A phenylalanine set among isoleucines and a methionine marks the site on this target, a four helix bundle protein from Chitinophagaceae bacterium JS81. Acidic residues lie next to it, with a pair of leucines beyond them. A 70-residue minibinder was edited against this surface, and each candidate was compared with the parent sequence, the best design up to that point. All structures and binding effects described here were predicted by computation, and none was measured in a laboratory.

Target sequence: MNDFSYKRMIVWQKSMQLTASLYPLINKLPSTENFNLCSQLRRATISVSSNIAEGSARKSGAERARFYTIARSSAIEIDSQLESAVLLRFLKESECELVNGLIMEIFKILSKLIIS

Starting binder sequence: DEKKEKAEKEADEFEKEQMKKLEAKLKALAKEMGYEYDPNGEASKSLGKYKEKREKFIKEAKEAILEAAE

In the starting model, both binder helices converged on that phenylalanine, target F107. The first ran from target I115 to E33, and the second passed back over target L87, E83 and D79 toward K112.

The first candidate carried A64D, replacing a second-helix alanine that rested on target F107 and K108. Had this edit been made, binding would probably have been untouched. The aspartate kept F107 but formed no salt bridge with K108, while small gains and losses elsewhere may have cancelled. The parent sequence was retained.

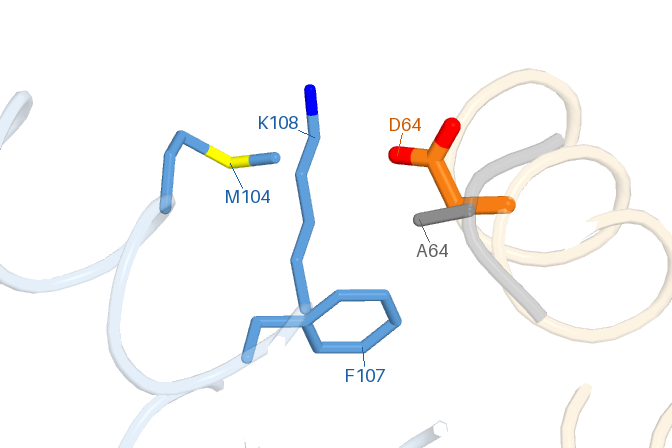
A64D beside target M104, F107 and K108, with the old side chain gray, the new one orange and target residues blue. Each close-up shows one of several predicted models, with close polar atoms joined by dashes; some don't hold up in repeat predictions, and the text doesn't count them.

K53F replaced a second-helix lysine that formed salt bridges with target E83 and E93. Relative to the parent sequence, it was predicted to be severely detrimental and was dropped. The phenylalanine only grazed E83, and an uncharged ring presumably offered little to these carboxylates.

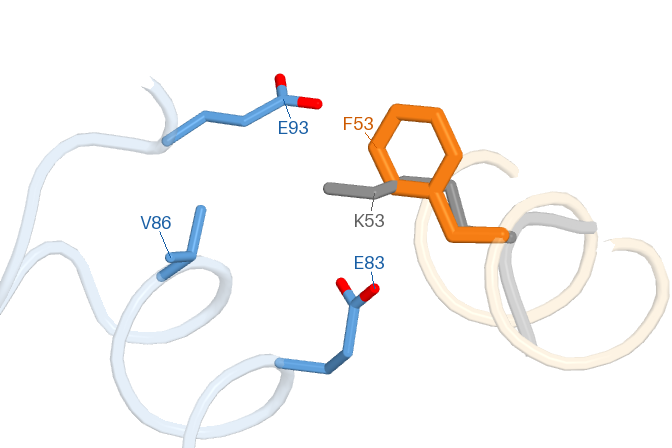
K53F with target E83, V86 and E93.

The next candidate combined K3Y, L29M, Y50D and R54L. Binder K3 had touched target I115, L29 had touched L87, and Y50 had covered E83 and L87, while R54 paired with D79 and lay against S80 and E83. The predicted effect on binding was strongly negative, and the set was discarded. No reliable complex emerged. Removing a cation and adding an anion beside target acids may have been responsible, though no edit was isolated.

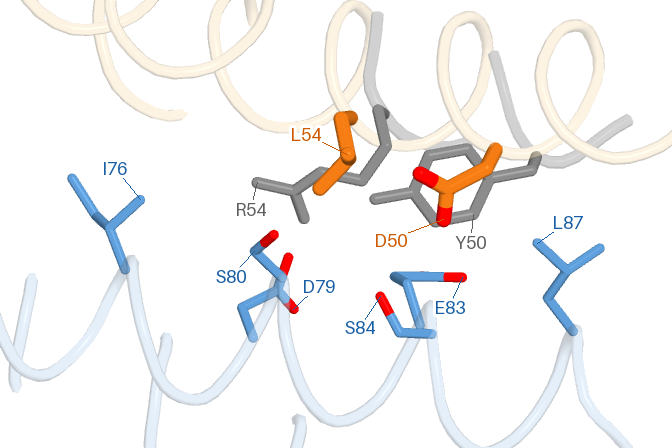
R54L and Y50D with target D79, S80, E83 and L87.

E10M exchanged a first-helix glutamate that formed a salt bridge with target R72. With this edit, the modelled complex seemed more tightly bound, and it became the parent sequence. The methionine settled against target I114 and I115, and binder K6 gained hydrogen bonds to their backbone. An acid may have been poorly suited to these nonpolar neighbours despite its salt bridge.

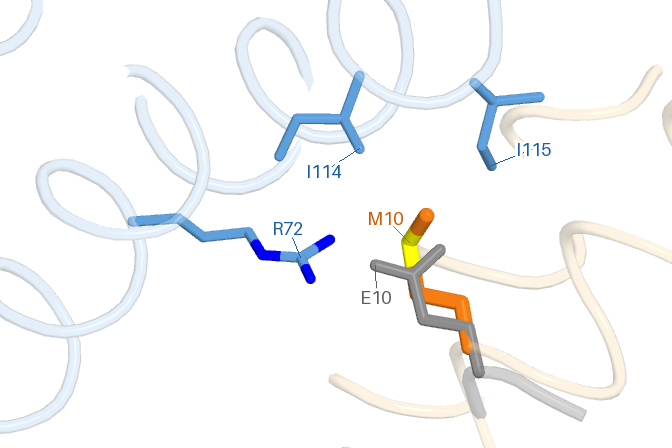
E10M with target R72, I114 and I115.

Q18R altered a first-helix glutamine that only brushed target I76. The computed change in binding was a large decrease, so the glutamine stayed. The candidate could not be placed with confidence, and so slight an original contact did not explain why. A long cation may have been hard to accommodate near target I76 and R72.

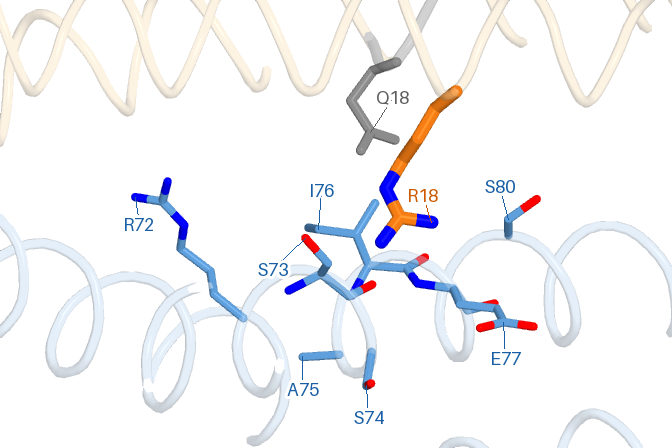
Q18R laid onto the parent's pose, with target R72, S73, I76 and E77.

K6E, M10E, R54M and A61V were applied together. Binder K6 and M10 had engaged target I114 and I115, R54 had paired with D79, and A61 had touched F107. The predictions placed this candidate far below the parent sequence, which was kept. No dependable pose was found. Restoring the less favoured glutamate at position 10 probably contributed, as might losing the arginine's charge, but the effects could not be separated.

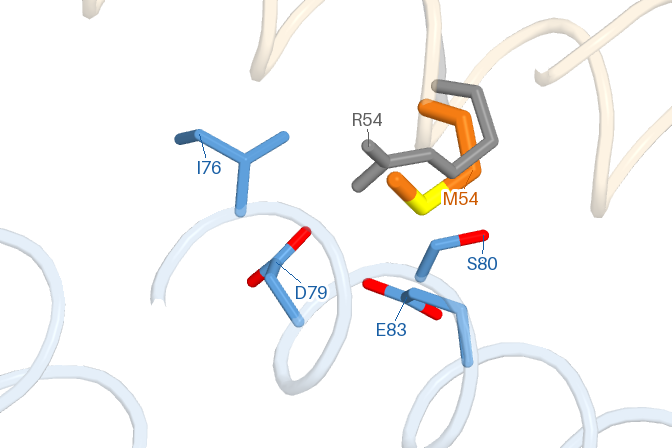
R54M laid onto the parent's pose, with target I76, D79, S80 and E83.

Another candidate paired E32Y with Y50F. Binder E32 had sat close to the like-charged target E33, and Y50 had hydrogen-bonded to S80 while covering E83 and L87. Had both edits been made, binding would probably have improved, and both were carried forward. Y32 hydrogen-bonded to target E33 and leaned on L88, while F50 kept the ring contacts without the hydroxyl. Relief of charge repulsion was a plausible cause, although neither edit was tested alone.

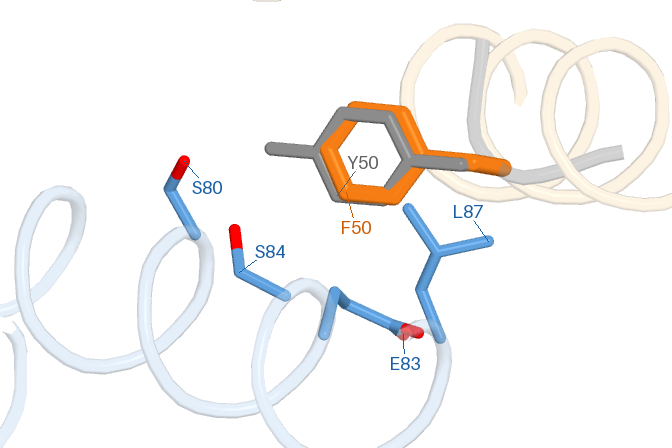
Y50F with target S80, E83, S84 and L87.

F14L, M33L, S46L and A61Y came next. Binder F14 had contacted target I76 and F107, M33 had contacted L87 and L88, S46 had skimmed L87, and A61 had touched F107. The set was predicted to benefit binding and entered the parent sequence. Y61 spread over target I76, M104 and F107 and hydrogen-bonded to D79, largely taking over the contacts of binder F57. L14 kept F107, L46 reached L87, and L33 barely met L88. The smaller residue at position 14 may have made room for the tyrosine, but this comparison could not apportion credit.

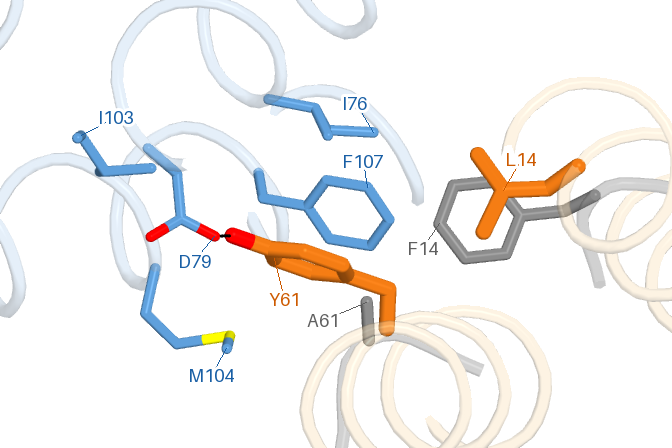
A61Y and F14L with target I76, D79, M104 and F107.

A7V, L33F, F57W and A64Y each enlarged a side chain. Binder A7 had been in faint contact with target I115, L33 with L88, and F57 with D79 and E83, whereas A64 sat against F107 and K108. The computed effect was sharply negative, and none was adopted. The model gave no trustworthy arrangement, perhaps because the combined bulk kept the helices from seating.

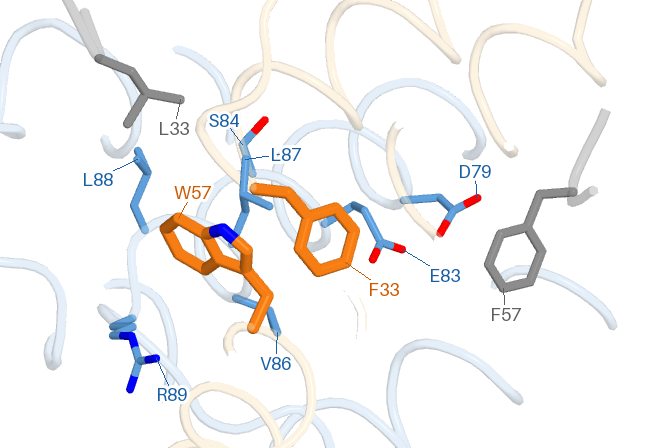
F57W and L33F laid onto the parent's pose, with target D79, E83, L87 and L88.

M10W and F57R replaced the methionine lying on target R72, I114 and I115 and the phenylalanine at the fringe of D79 and E83. The modelled complex seemed about as tightly bound, so the parent sequence stood. W10 kept the isoleucines and R57 formed a salt bridge with D79, but binder K6 lost its hold on I114 and I115. Gain and loss may have offset each other.

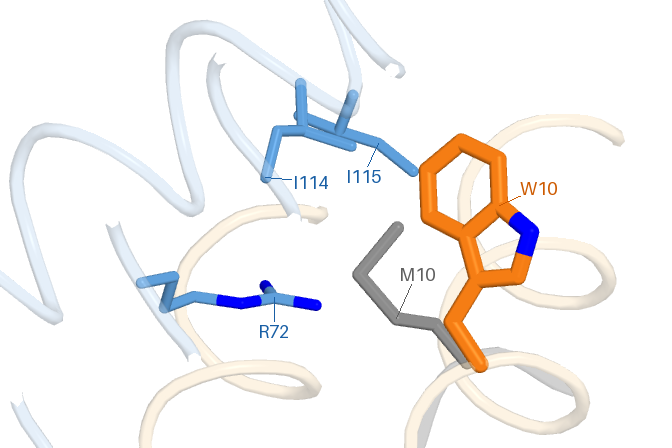
M10W with target R72, I114 and I115.

F57M changed that same phenylalanine alone, which still only grazed target D79 and E83. The predicted change in binding was an increase, and the edit was kept. The methionine made only marginal contact with target D79 and M104, so the contacts did not explain the gain. A flexible chain may have fitted more easily beside binder Y61.

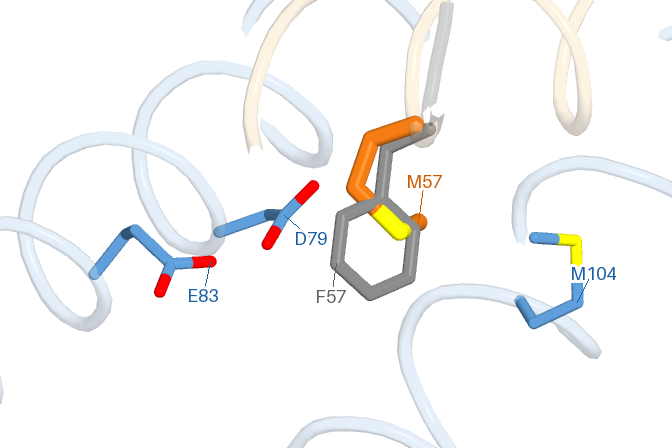
F57M with target D79, E83 and M104.

Y32L removed the tyrosine that hydrogen-bonded to target E33 and rested on L88. The predictions placed it level with the parent sequence, and the tyrosine was retained. The leucine preserved the L88 contact, although binder L46 and F50 shed some packing. The hydrogen bond thus appeared dispensable, and an uncharged residue reaching L88 seemed sufficient.

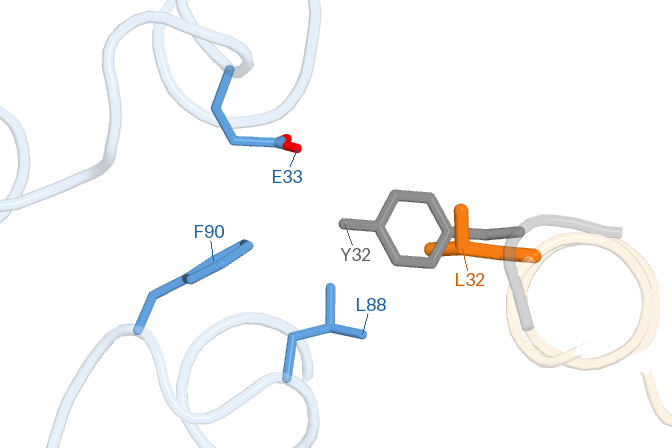
Y32L with target E33, L88 and F90.

Y61D replaced the tyrosine that covered target I76, M104 and F107 and hydrogen-bonded to D79. Had it been made, binding would probably have been badly compromised, and it was set aside. No convincing pose was obtained. The edit likely both emptied a nonpolar patch and put a negative charge near D79.

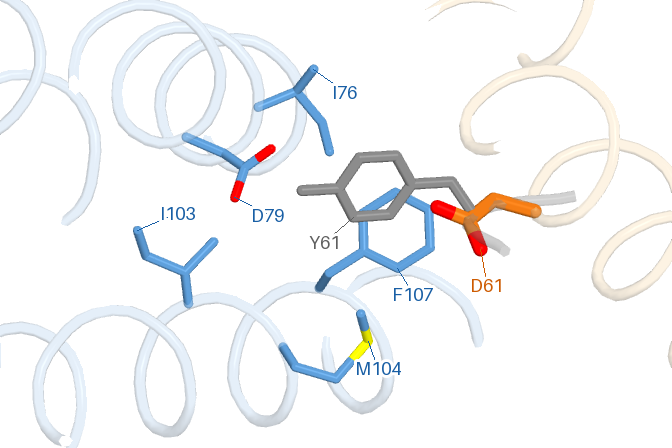
Y61D with target I76, D79, M104 and F107.

Y61A returned the same tyrosine, with its contacts to target I76, D79, M104 and F107, to alanine. This was predicted to be highly detrimental, and Y61 remained. The alanine reached only F107, and a new contact between binder I65 and target R72 did not compensate. Since no charge was introduced, the loss suggested that the tyrosine's own packing and hydrogen bond mattered in this parent sequence.

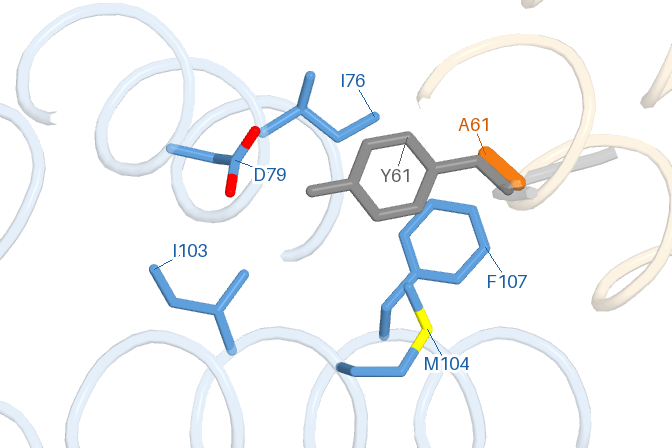
Y61A with target I76, D79, M104 and F107.

F50I exchanged the ring lying across target E83, S84 and L87 for a branched side chain. The predicted effect was negative, and the edit was not kept. The isoleucine touched only L87, and binder K53 lost its salt bridge with E83. A flat ring probably covered this stretch of helix more fully.

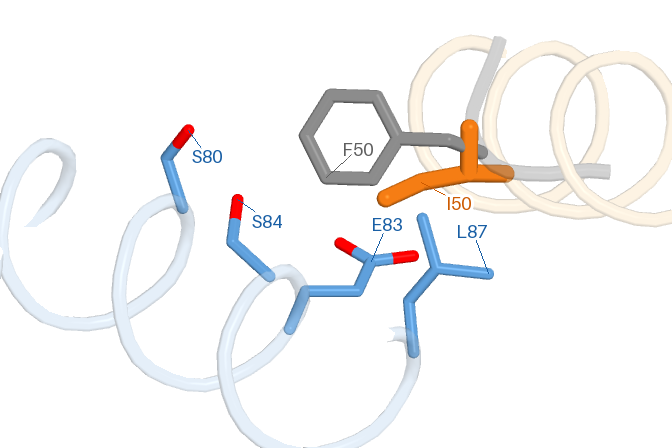
F50I with target S80, E83, S84 and L87.

K49I altered a second-helix lysine that lay against target L87. The modelled complex seemed just as tightly bound, and the parent sequence was unchanged. The isoleucine kept that contact, suggesting that the lysine had served through its hydrocarbon chain. Binder K53 again lost its bridge to target E83, here without evident cost.

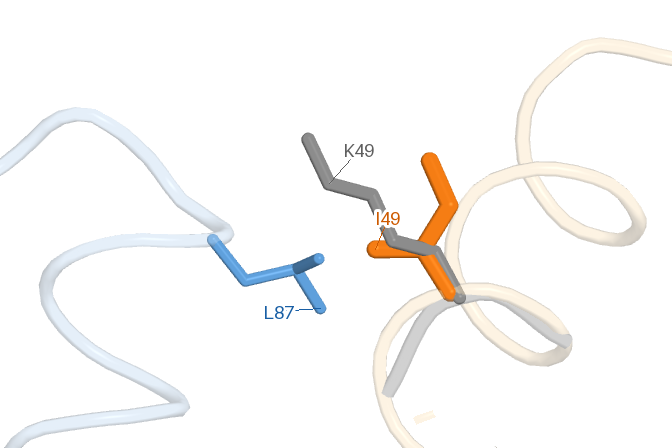
K49I with target L87.

M10Q replaced the methionine on target R72, I114 and I115 with a polar residue of similar length. The computed change in binding was essentially none, and the methionine stayed. The glutamine gave up the isoleucines and hydrogen-bonded to R72, while binder L14, L29 and I65 gained packing. The earlier benefit of E10M may therefore have owed as much to removing the charge as to adding nonpolar contact.

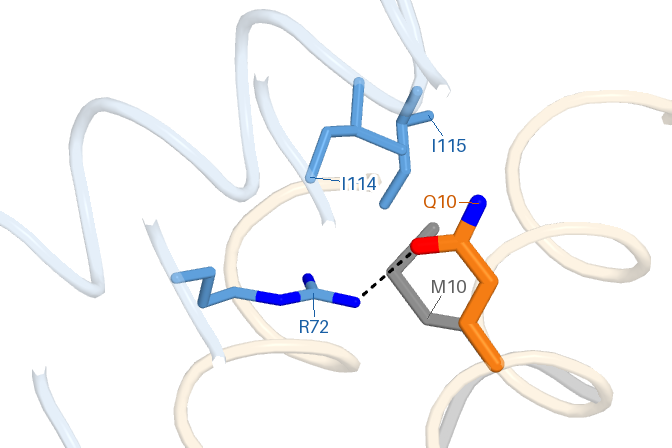
M10Q with target R72, I114 and I115.

K3E, Q18V, F50Y and R54H formed a further candidate. Binder K3 had touched target I115, Q18 had touched I76, F50 had covered E83, S84 and L87, and R54 had bridged D79 and E83. The predictions ranked it below the parent sequence, and it was dropped. E3 kept I115, V18 barely reached I76, and Y50 added a hydrogen bond to S84. H54 hydrogen-bonded to S80 but formed no salt bridges, and binder K53 lost its own. Weaker charge pairing was a likely cause, though not an isolated one.

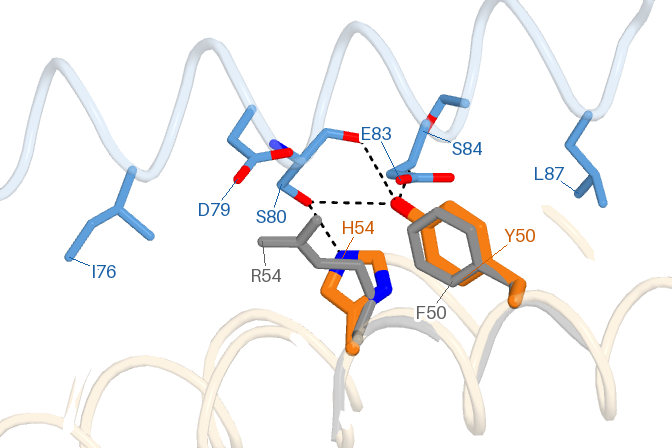
F50Y and R54H with target D79, S80, E83, S84 and L87.

The best design overall was the F57M candidate, which also carried E10M, F14L, E32Y, M33L, S46L, Y50F and A61Y. It had a confidently modelled interface and was predicted to bind far better than the start.

Final binder sequence: DEKKEKAEKMADELEKEQMKKLEAKLKALAKYLGYEYDPNGEASKLLGKFKEKREKMIKEYKEAILEAAE

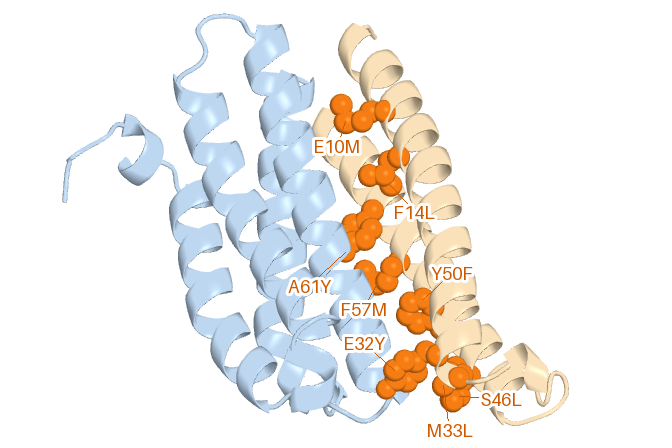
The final complex, with the target pale blue, the binder pale orange and side chains differing from the start as orange spheres.

Overall, the predictions favoured a tyrosine at binder position 61, covering target I76, M104 and F107 and reaching D79, with leucine at 14 and methionine at 57 nearby. They also favoured an aromatic ring at 50 over target E83, S84 and L87. The acidic stretch around target D79 and E83 appeared to suit cations at 53 and 54, although R54 was only ever changed alongside other residues and the bridge from K53 to E83 was not always needed. At the ends of the site, uncharged residues were preferred: methionine or glutamine at 10, near target R72 and I115, and tyrosine or leucine at 32, against target L88. Positions 49 and 64 tolerated isoleucine and aspartate, respectively. The predictions disfavoured a small or acidic residue in place of Y61, isoleucine at 50, phenylalanine at 53, arginine at 18, glutamate at 10 and the joint enlargement of positions 7, 33, 57 and 64.